Burying a polar group costs its contact with water, and a binder recovers that cost only by supplying a suitable partner. The site considered here, on a DUF3806 domain-containing protein from Micromonosporaceae, posed this problem in a small space, with a strand edge, charged side chains and apolar surface lying close together. All structures and binding effects described below were computed, and none was measured.

Target: MSQFFDRFRRPAEPTDEETAEAMRDLAEVFRSGSKAEGVPFGWGPDEADRLDGLCDAFLATGPTAERRHSVVMSMGAFLGELLVRNGGGLWAYDTKENAAVVVLPNGLRAFPHNKVAKRLDLGPEQSISAFYRYALTRE

Starting nanobody: QVQLQESGGGLVQAGGSLRLSCVASGRGLSTNNIVWFRQAPGKERKFVAAIRGGSIEYAESVKGRFTISRDNAKNTVHLQMNSLKPEDTAVYYCHSRIEKYDVSYWGKGTQVTVSS

Modelled complex:
């Protein structure tokens, strides 16, 4: 049997609008949590460059699986929201990948949660800064 | 400009053949990992065939009739569709996931219509 879902017959998946609202909320969770730790984040185009170091600091704390998942969700949402605000992206729900994605003006679909997860799992070769700059490159 | 562009669709009678092309253009986009999907009206997008590095995979419904191949010199993947049936009628999309950068692209699709 094929691995393909009948996505139009599954229990309700979020609409693109619902996805965008949830991601904005999670991005604010990230910002509030980071501010509480003394590391405030804004929405400027260079904020993503600060996330690699934050991942290294987070990993040094020896986090539980639950804390790791929470950071993937909130930091991924923040990273994606930076693409929305600075790159002209729009959140969407990708039913094939069963994930929130950012669709950029050139049609590229970026997966910020996957990138954060890889950065945490595989280390600096999975740079968040490199992902962000690639996604914003028009050429 | 980074994009995938499909071509080669059209109207064909049952039993006929069509050859679809997916051309990758732009920075960092290649045809090393290309998946064809198709979507009939009112239905979900379904897997057809994939070429991933050296591996090739087909949906059971097209095995033996469709052949996927890559032309690296032209950065193009082809889908040769033989023995076409009316149930193959759909918009055919090519898709690429760029694992290094956690991004993907969809082409805009090409219509294939098979008349009985």
């Amino acid at each position: 049997m094929s691995q393909f879902f009948d996505r139009f017959r599954r229990p309700a998946e979020p609409t693109d609008e619902e996805t965008a609202e949830a991601m904005r909320d999670l991005a604010e969770v990230f910002r509030s949590g980071s501010k509480a730790e003394g590391v405030p984040f804004g929405w400027g185009p260079d904020e993503a460059d600060r996330l690699d170091g934050l991942c290294d600091a987070f990993l040094a704390t020896g986090p539980t699986a639950e804390r790791r998942h929470s950071v993937v969700m909130s930091m991924g949402a923040f990273l994606g929201e930076l693409l929305v605000r600075n790159g002209g992206g729009l959140w969407a729900y990708d039913t094939k990948e069963n994930a929130a994605v950012v669709v950029l003006p050139n049609g590229l679909r970026a997966f910020p949660h996957n990138k954060v997860a890889k950065r945490l799992d595989l280390g600096p070769e999975q740079s968040i800064s490199a992902f962000y700059r690639y996604a914003l490159t028009r050429e | 400009q980074v994009q995938l562009q499909e071509s080669g669709g059209g109207l064909v009678q049952a039993g006929g053949s069509l050859r679809l092309s997916c051309v990758a253009s732009g920075r960092g986009l290649s045809t090393n990992n290309i998946v064809w999907f198709r979507q009939a009206p009112g239905k979900e997008r379904k897997f057809v065939a994939a070429i991933r590095g050296g591996s090739i995979e087909y949906a059971e419904s097209v095995k033996g009739r469709f052949t996927i191949s890559r032309d690296n010199a032209k950065n193009t993947v082809h889908l040769q569709m033989n023995s076409l049936k009316p149930e193959d009628t759909a918009v055919y999309y090519c898709h690429s996931r760029i694992e290094k950068y956690d991004v993907s692209y969809w082409g805009k699709g090409t219509q294939v219509t098979v008349s009985s």

Residues are numbered sequentially along each chain, without an antibody numbering scheme. The nanobody engaged the site mainly through its third binding loop, CDR3, whose D102 and S104 made backbone hydrogen bonds with target F111 and R109. Each candidate was made from the best design so far, the incumbent, and compared with it.

## Candidate 1: R97F, D102Y and V103L

Binder R97 had paired with target E97 and touched F111, D102 had formed salt bridges with target K115 and K118, and V103 had rested against target L108, A110 and Y134. Put simply, these edits were predicted to make the binder stick much less tightly. No reliable pose emerged. Losing both charges may have contributed, but the edits could not be separated.

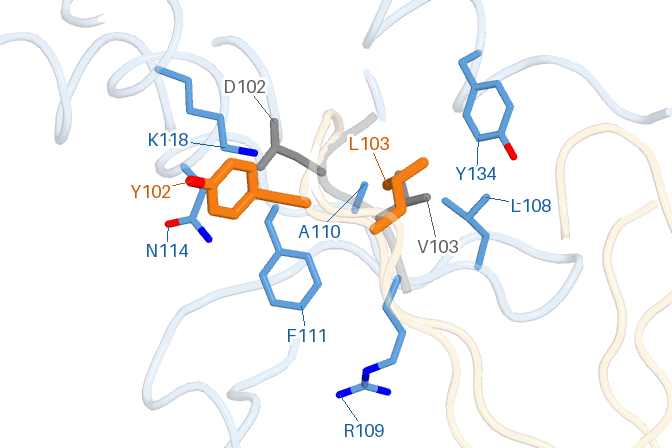
D102Y and V103L, overlaid on the earlier pose near target L108, F111, K118 and Y134, with old side chains gray, new ones orange and target residues blue. Throughout, dashed lines are the polar contacts of just the one model drawn; only those that persist from model to model count as bonds in the text.

## Candidate 2: R97V and S104W

These edits replaced the binder's arginine beside target E97 and its serine bonded to the backbone of target R109. The prediction was greatly weakened binding, with no dependable placement. Tryptophan may have been too bulky for the strand pairing, though R97V could also have been responsible.

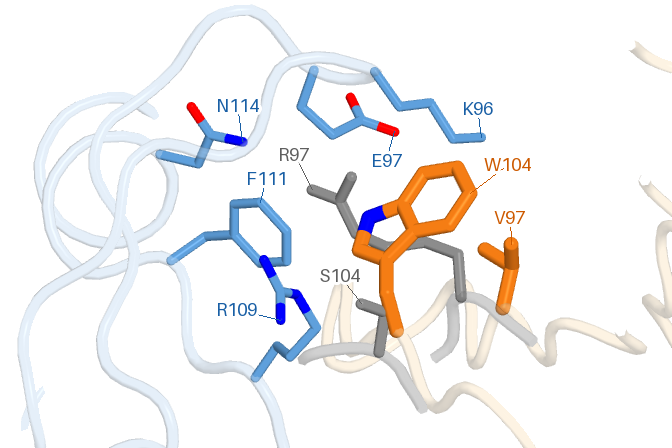
S104W and R97V, overlaid on the earlier pose near target E97, R109 and F111.

## Candidate 3: S104D

Binder S104 had engaged target R109 through its backbone alone. S104D likely made a tighter binder, according to the prediction, and was carried forward. Aspartate kept the backbone bond, added a salt bridge with R109 and lay against R109 and target F111. A short acid apparently suited the neighbouring arginine well enough to outweigh the loss of the salt bridge between binder R97 and target E97.

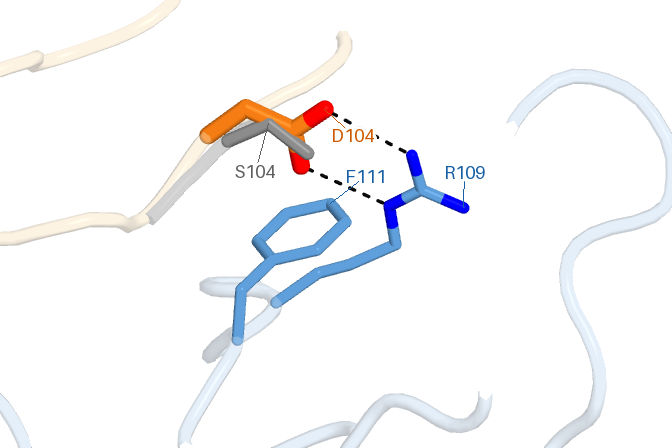
S104D beside target R109 and F111.

## Candidate 4: G28P and D104Q

Binder G28, in CDR1, had only grazed target Y134, while D104 had paired with target R109. With these edits included, the binder was expected to fall far short of the incumbent. Its pose was uncertain. Glutamine could not form the salt bridge, but neither could the original serine, so its length or the rigid proline may also have mattered.

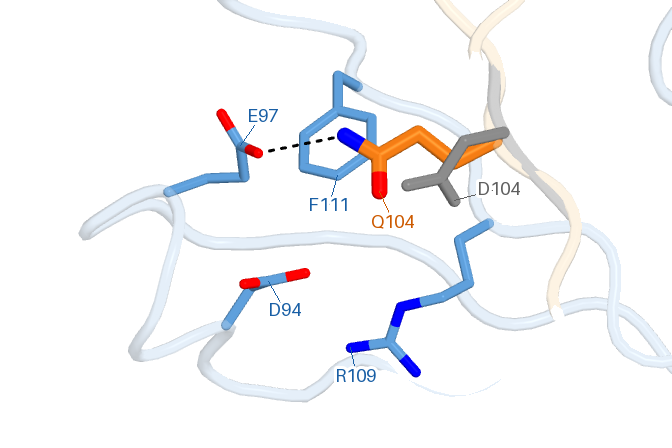
D104Q with target D94, E97, R109 and F111.

## Candidate 5: R97H, Y101S and Y105H

Binder R97 had touched target F111, Y101 had lain against target A130 and Y134, and Y105 had covered target G107 and L108 while hydrogen bonding to the N106 backbone. Set against the incumbent, the variant had far inferior predicted binding. No trustworthy complex was obtained. Serine would have left helical surface uncovered, one possible cause among several.

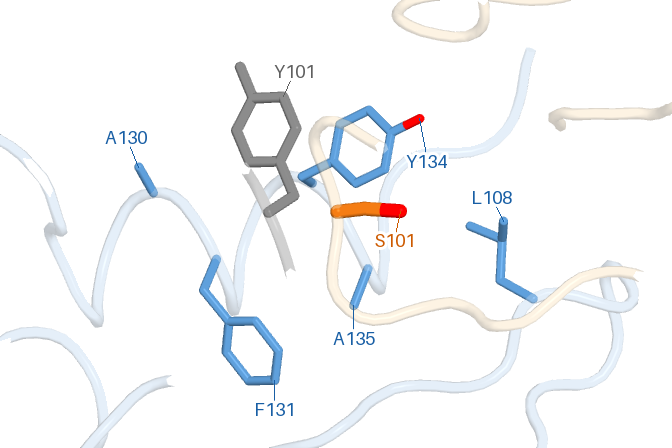
Y101S, overlaid on the earlier pose near target A130, F131 and Y134.

## Candidate 6: G26H and D104M

Binder G26 had made no persistent contact, whereas D104 had met target R109 and F111. With these edits in place, predicted binding fell steeply. The binder could not be placed with confidence. Exchanging the acid for a long apolar chain seemed the likelier cause, although it was not isolated.

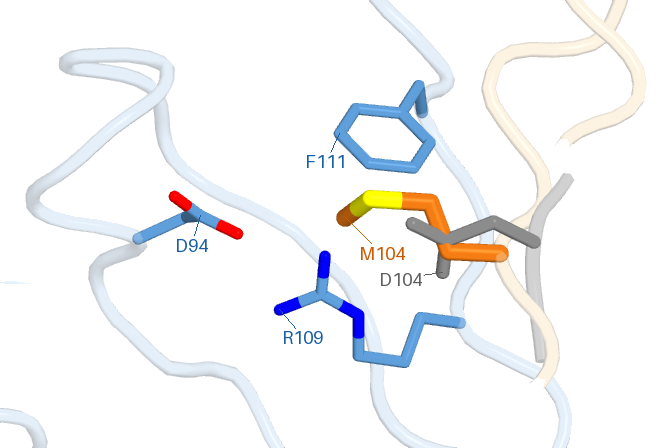
D104M, overlaid on the earlier pose near target D94, R109 and F111.

## Candidate 7: D104K

This edit reversed the binder charge paired with target R109. Lysine was predicted to make the binder stick far less tightly, and no convincing pose remained. Here the loss belonged to position 104 alone, plausibly because a long cation beside arginine replaced attraction with repulsion.

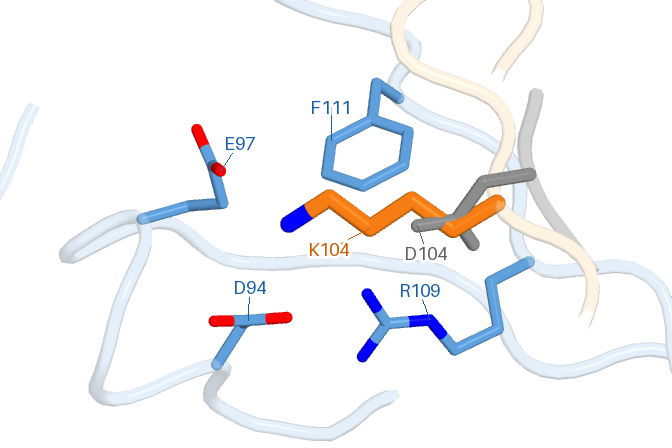
D104K, overlaid on the earlier pose near target D94, E97, R109 and F111.

## Candidate 8: E99W and V103D

Binder E99 had formed a salt bridge and a backbone hydrogen bond with target K118, and V103 had touched target A110 and Y134. The computed verdict was much weaker binding, without a settled pose. Burying a carboxylate against apolar surface was probably costly, and the lysine also lost an acidic partner.

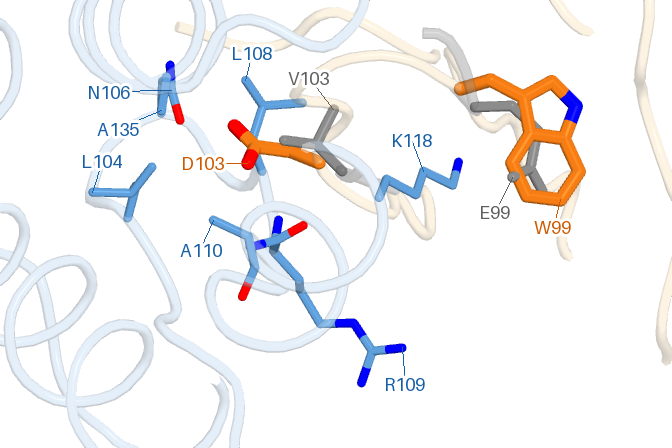
E99W and V103D, overlaid on the earlier pose near target L108, A110, K118 and A135.

## Candidate 9: K100Y and V103M

Binder K100 had made a backbone hydrogen bond to target K115, and V103 had contacted only target A110 and Y134. Together the edits gave a tighter predicted binder, which became the incumbent.

Y100 kept the K115 bond, hydrogen bonded to the backbone of target E125 and leaned on Q126. M103 reached target L108, R109, A110, F131, Y134 and A135, suggesting that its flexible chain filled the space between strand and helix better than valine. Either edit could have supplied the gain, which came despite the loss of the salt bridge between binder E99 and target K118.

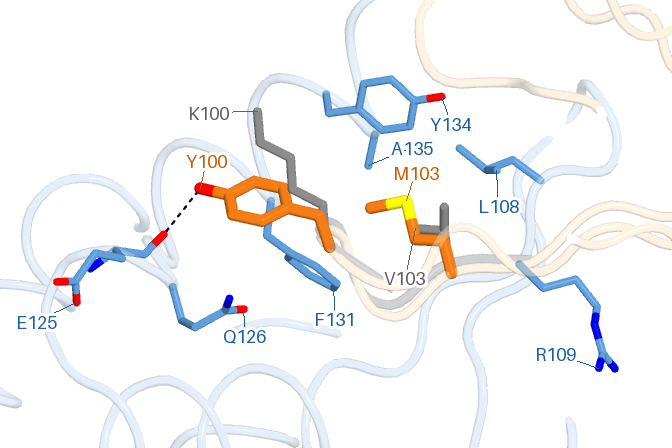
V103M and K100Y with target L108, E125, Q126, F131, Y134 and A135.

## Candidate 10: G26N and Y101F

Binder G26 had brushed target E139, and Y101 had covered target A130, F131 and Y134. Carrying these edits, the binder was expected to underperform the incumbent. F101 kept the same neighbours and N26 found no stable partner, while binder R27 lost its backbone bond to Y134. Either a shift in CDR1 or the missing hydroxyl might have been responsible.

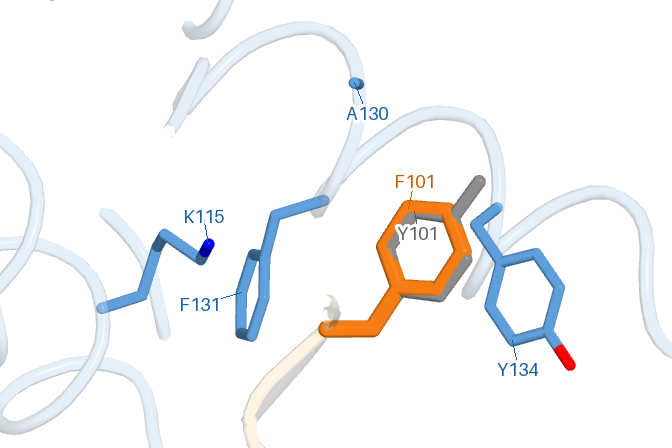
Y101F with target K115, A130, F131 and Y134.

## Candidate 11: R97K and D102G

In this incumbent, binder R97 again paired with target E97, while D102 bridged target K115 and K118. The variant's modelled binding was far inferior, and its pose was unresolved. Lysine preserved a charge, so suspicion fell mainly on glycine, which removed the acid and may have loosened the loop.

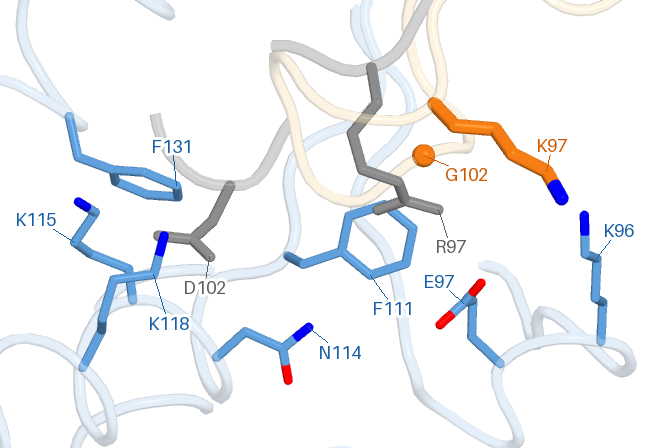
D102G and R97K, overlaid on the earlier pose near target E97, F111, K115 and K118.

## Candidate 12: Y100R and Y101F

Binder Y100 had reached target K115, E125 and Q126, and Y101 had rested on the helix bearing target Y134. With both replaced, predicted binding fell. R100 retained only the backbone bond to K115, while F101 kept its packing. The lost contacts offered an explanation, but Y101F had now appeared in two weaker candidates and remained suspect.

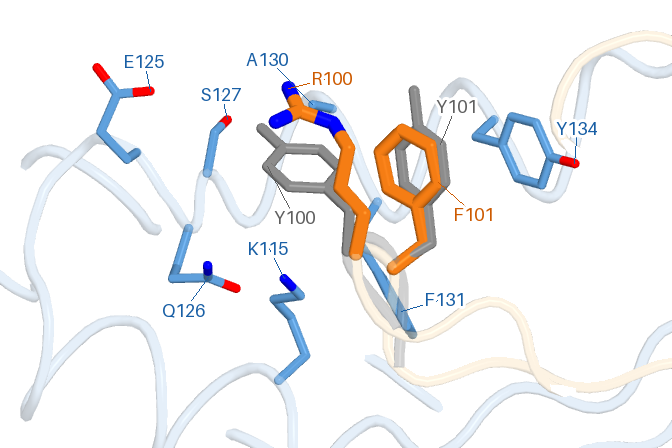
Y101F and Y100R with target K115, E125, Q126, F131 and Y134.

## Candidate 13: R97Y, Y101V and M103F

Binder R97 had paired with target E97, while Y101 and M103 had shared target F131 and Y134. This combination was predicted to stick much less tightly and yielded no credible pose. Valine may have covered too little of the helix, or a rigid ring may have fitted poorly in methionine's place. The effect of R97Y could not be distinguished.

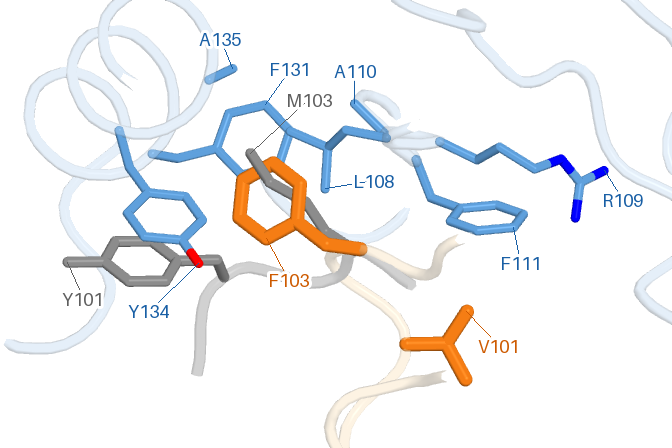
M103F and Y101V with target L108, A110, F131 and Y134.

## Candidate 14: R27G, I98T and Y100G

Binder R27 had contacted target Y134, T137 and E139, I98 had touched Y134, and Y100 had extended to target E125 and Q126. Binding was computed to be weakened. G27 kept only a backbone bond to Y134, T98 lost contact, and G100 merely skimmed target N114. Binder Y101 moved from its helix toward target E97, F111 and N114, suggesting that the smaller residues let the loop rearrange.

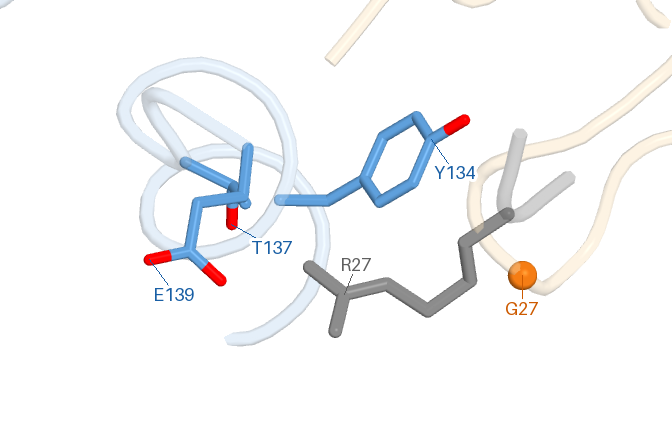
R27G with target Y134, T137 and E139.

## Candidate 15: I98V

Binder I98 had leaned against target Y134. Shortening it by one carbon gave a looser predicted binder. Valine scarcely reached the ring, implying that isoleucine's length mattered, as the lost contact with threonine had also suggested.

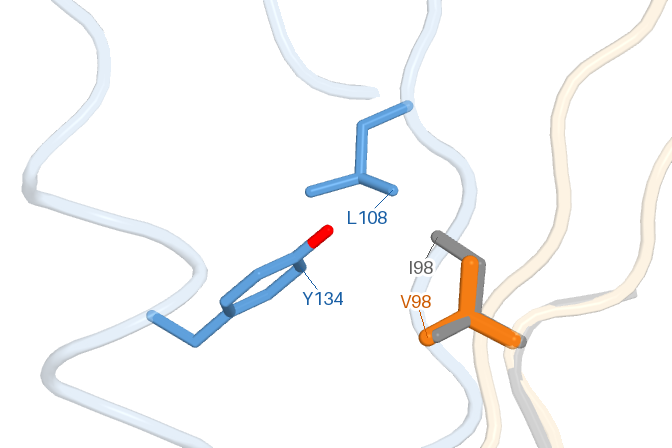
I98V beside target L108 and Y134.

## Candidate 16: I34M, D102E and Y105L

Binder I34 had made no lasting target contact, D102 had bridged target K115 and K118, and Y105 had touched target N106, G107 and L108. With these edits included, the binder was expected to outbind the incumbent, and it replaced it.

E102 kept the backbone bond with target F111 and lay along N114, K115 and K118, forming a salt bridge only with K118. L105 retained G107 and L108, binder V2 gained contact with L108, and M34 had no regular target partner. Closer apolar packing may have helped, but the contacts did not identify the responsible edit.

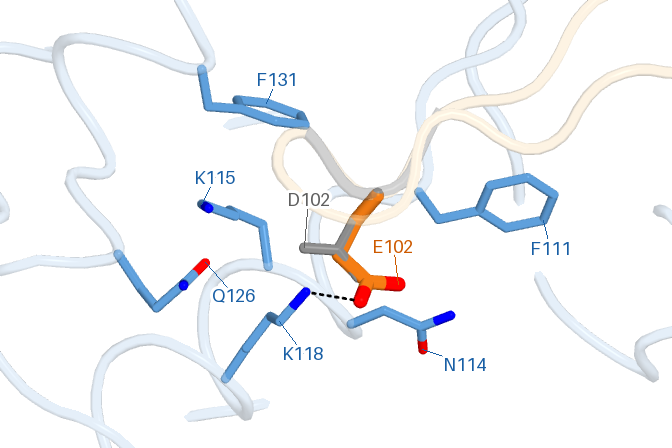
D102E with target F111, N114, K115 and K118.

## Candidate 17: S30G

Binder S30, in CDR1, had no consistent target contact. The variant's predicted binding was essentially indistinguishable from that of the incumbent, which was retained. Glycine likewise found no partner, as expected for a position outside the interface.

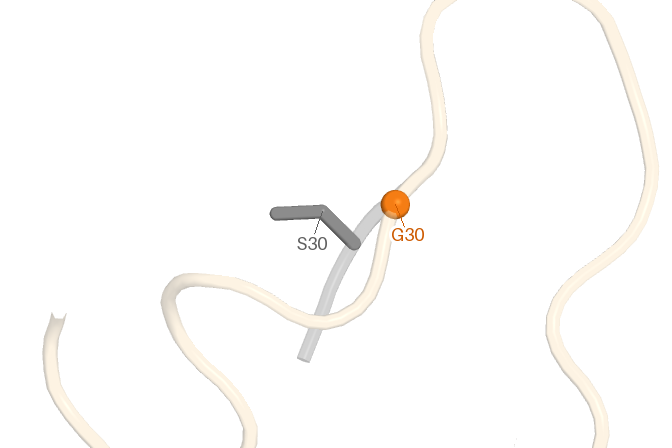
S30G, with no target residue near enough to be drawn.

## Candidate 18: R97Y and L105I

Binder R97 now only glanced off target F111 and N114, while L105 covered target G107 and L108. With these edits in place, predicted binding rose, and both were kept. Y97 settled against F111, and I105 preserved leucine's contacts. Aromatic packing may have replaced an underused charge, or the β-branched isoleucine may have suited an extended backbone. R97Y was thus tolerated here, although it had been part of the much weaker candidate 13.

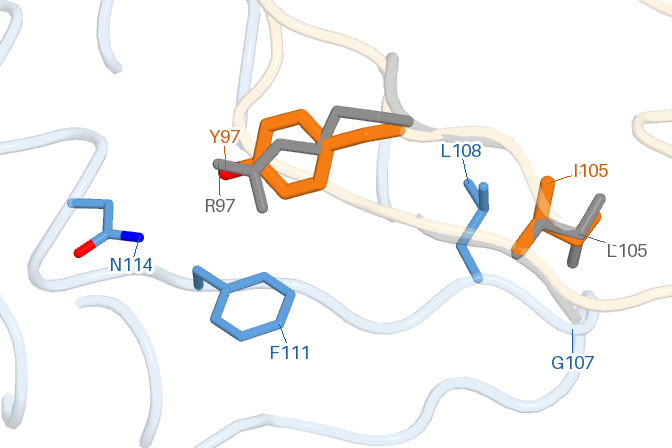
L105I and R97Y with target G107, L108, F111 and N114.

## What the predictions favored

Candidate 18 was the best design overall, with a confidently modelled interface and far stronger predicted binding than the start. It carried I34M, R97Y, K100Y, D102E, V103M, S104D and Y105I.

Final nanobody: QVQLQESGGGLVQAGGSLRLSCVASGRGLSTNNMVWFRQAPGKERKFVAAIRGGSIEYAESVKGRFTISRDNAKNTVHLQMNSLKPEDTAVYYCHSYIEYYEMDIWGKGTQVTVSS

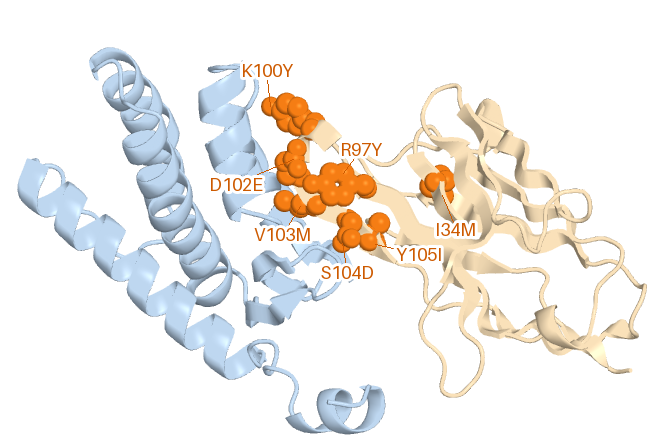
The final complex, with the target pale blue, the binder pale orange and side chains that differ from the start as orange spheres.

The predictions favored a CDR3 paired through its backbone with target R109 and F111, with acids facing the target's basic residues. Aspartate at binder position 104, beside R109, had the clearest support, while either aspartate or glutamate served at 102, beside K118.

Around these anchors, the models favored isoleucine at binder position 98 against target Y134, methionine at 103 between strand and helix, and an aliphatic residue at 105 over target L108. Tyrosines were preferred at 97 against target F111, at 100 toward target E125 and Q126, and at 101 on the Y134 helix. Apart from those at 98 and 104, these preferences rested on combined edits.

The clearest things to avoid were a positive charge at binder position 104 and a shorter side chain at 98. Less certainly, the predictions disfavored long neutral residues at 104, loss of the acid at 102, a charge or rigid ring at 103, and replacement of the tyrosines at 100 and 101.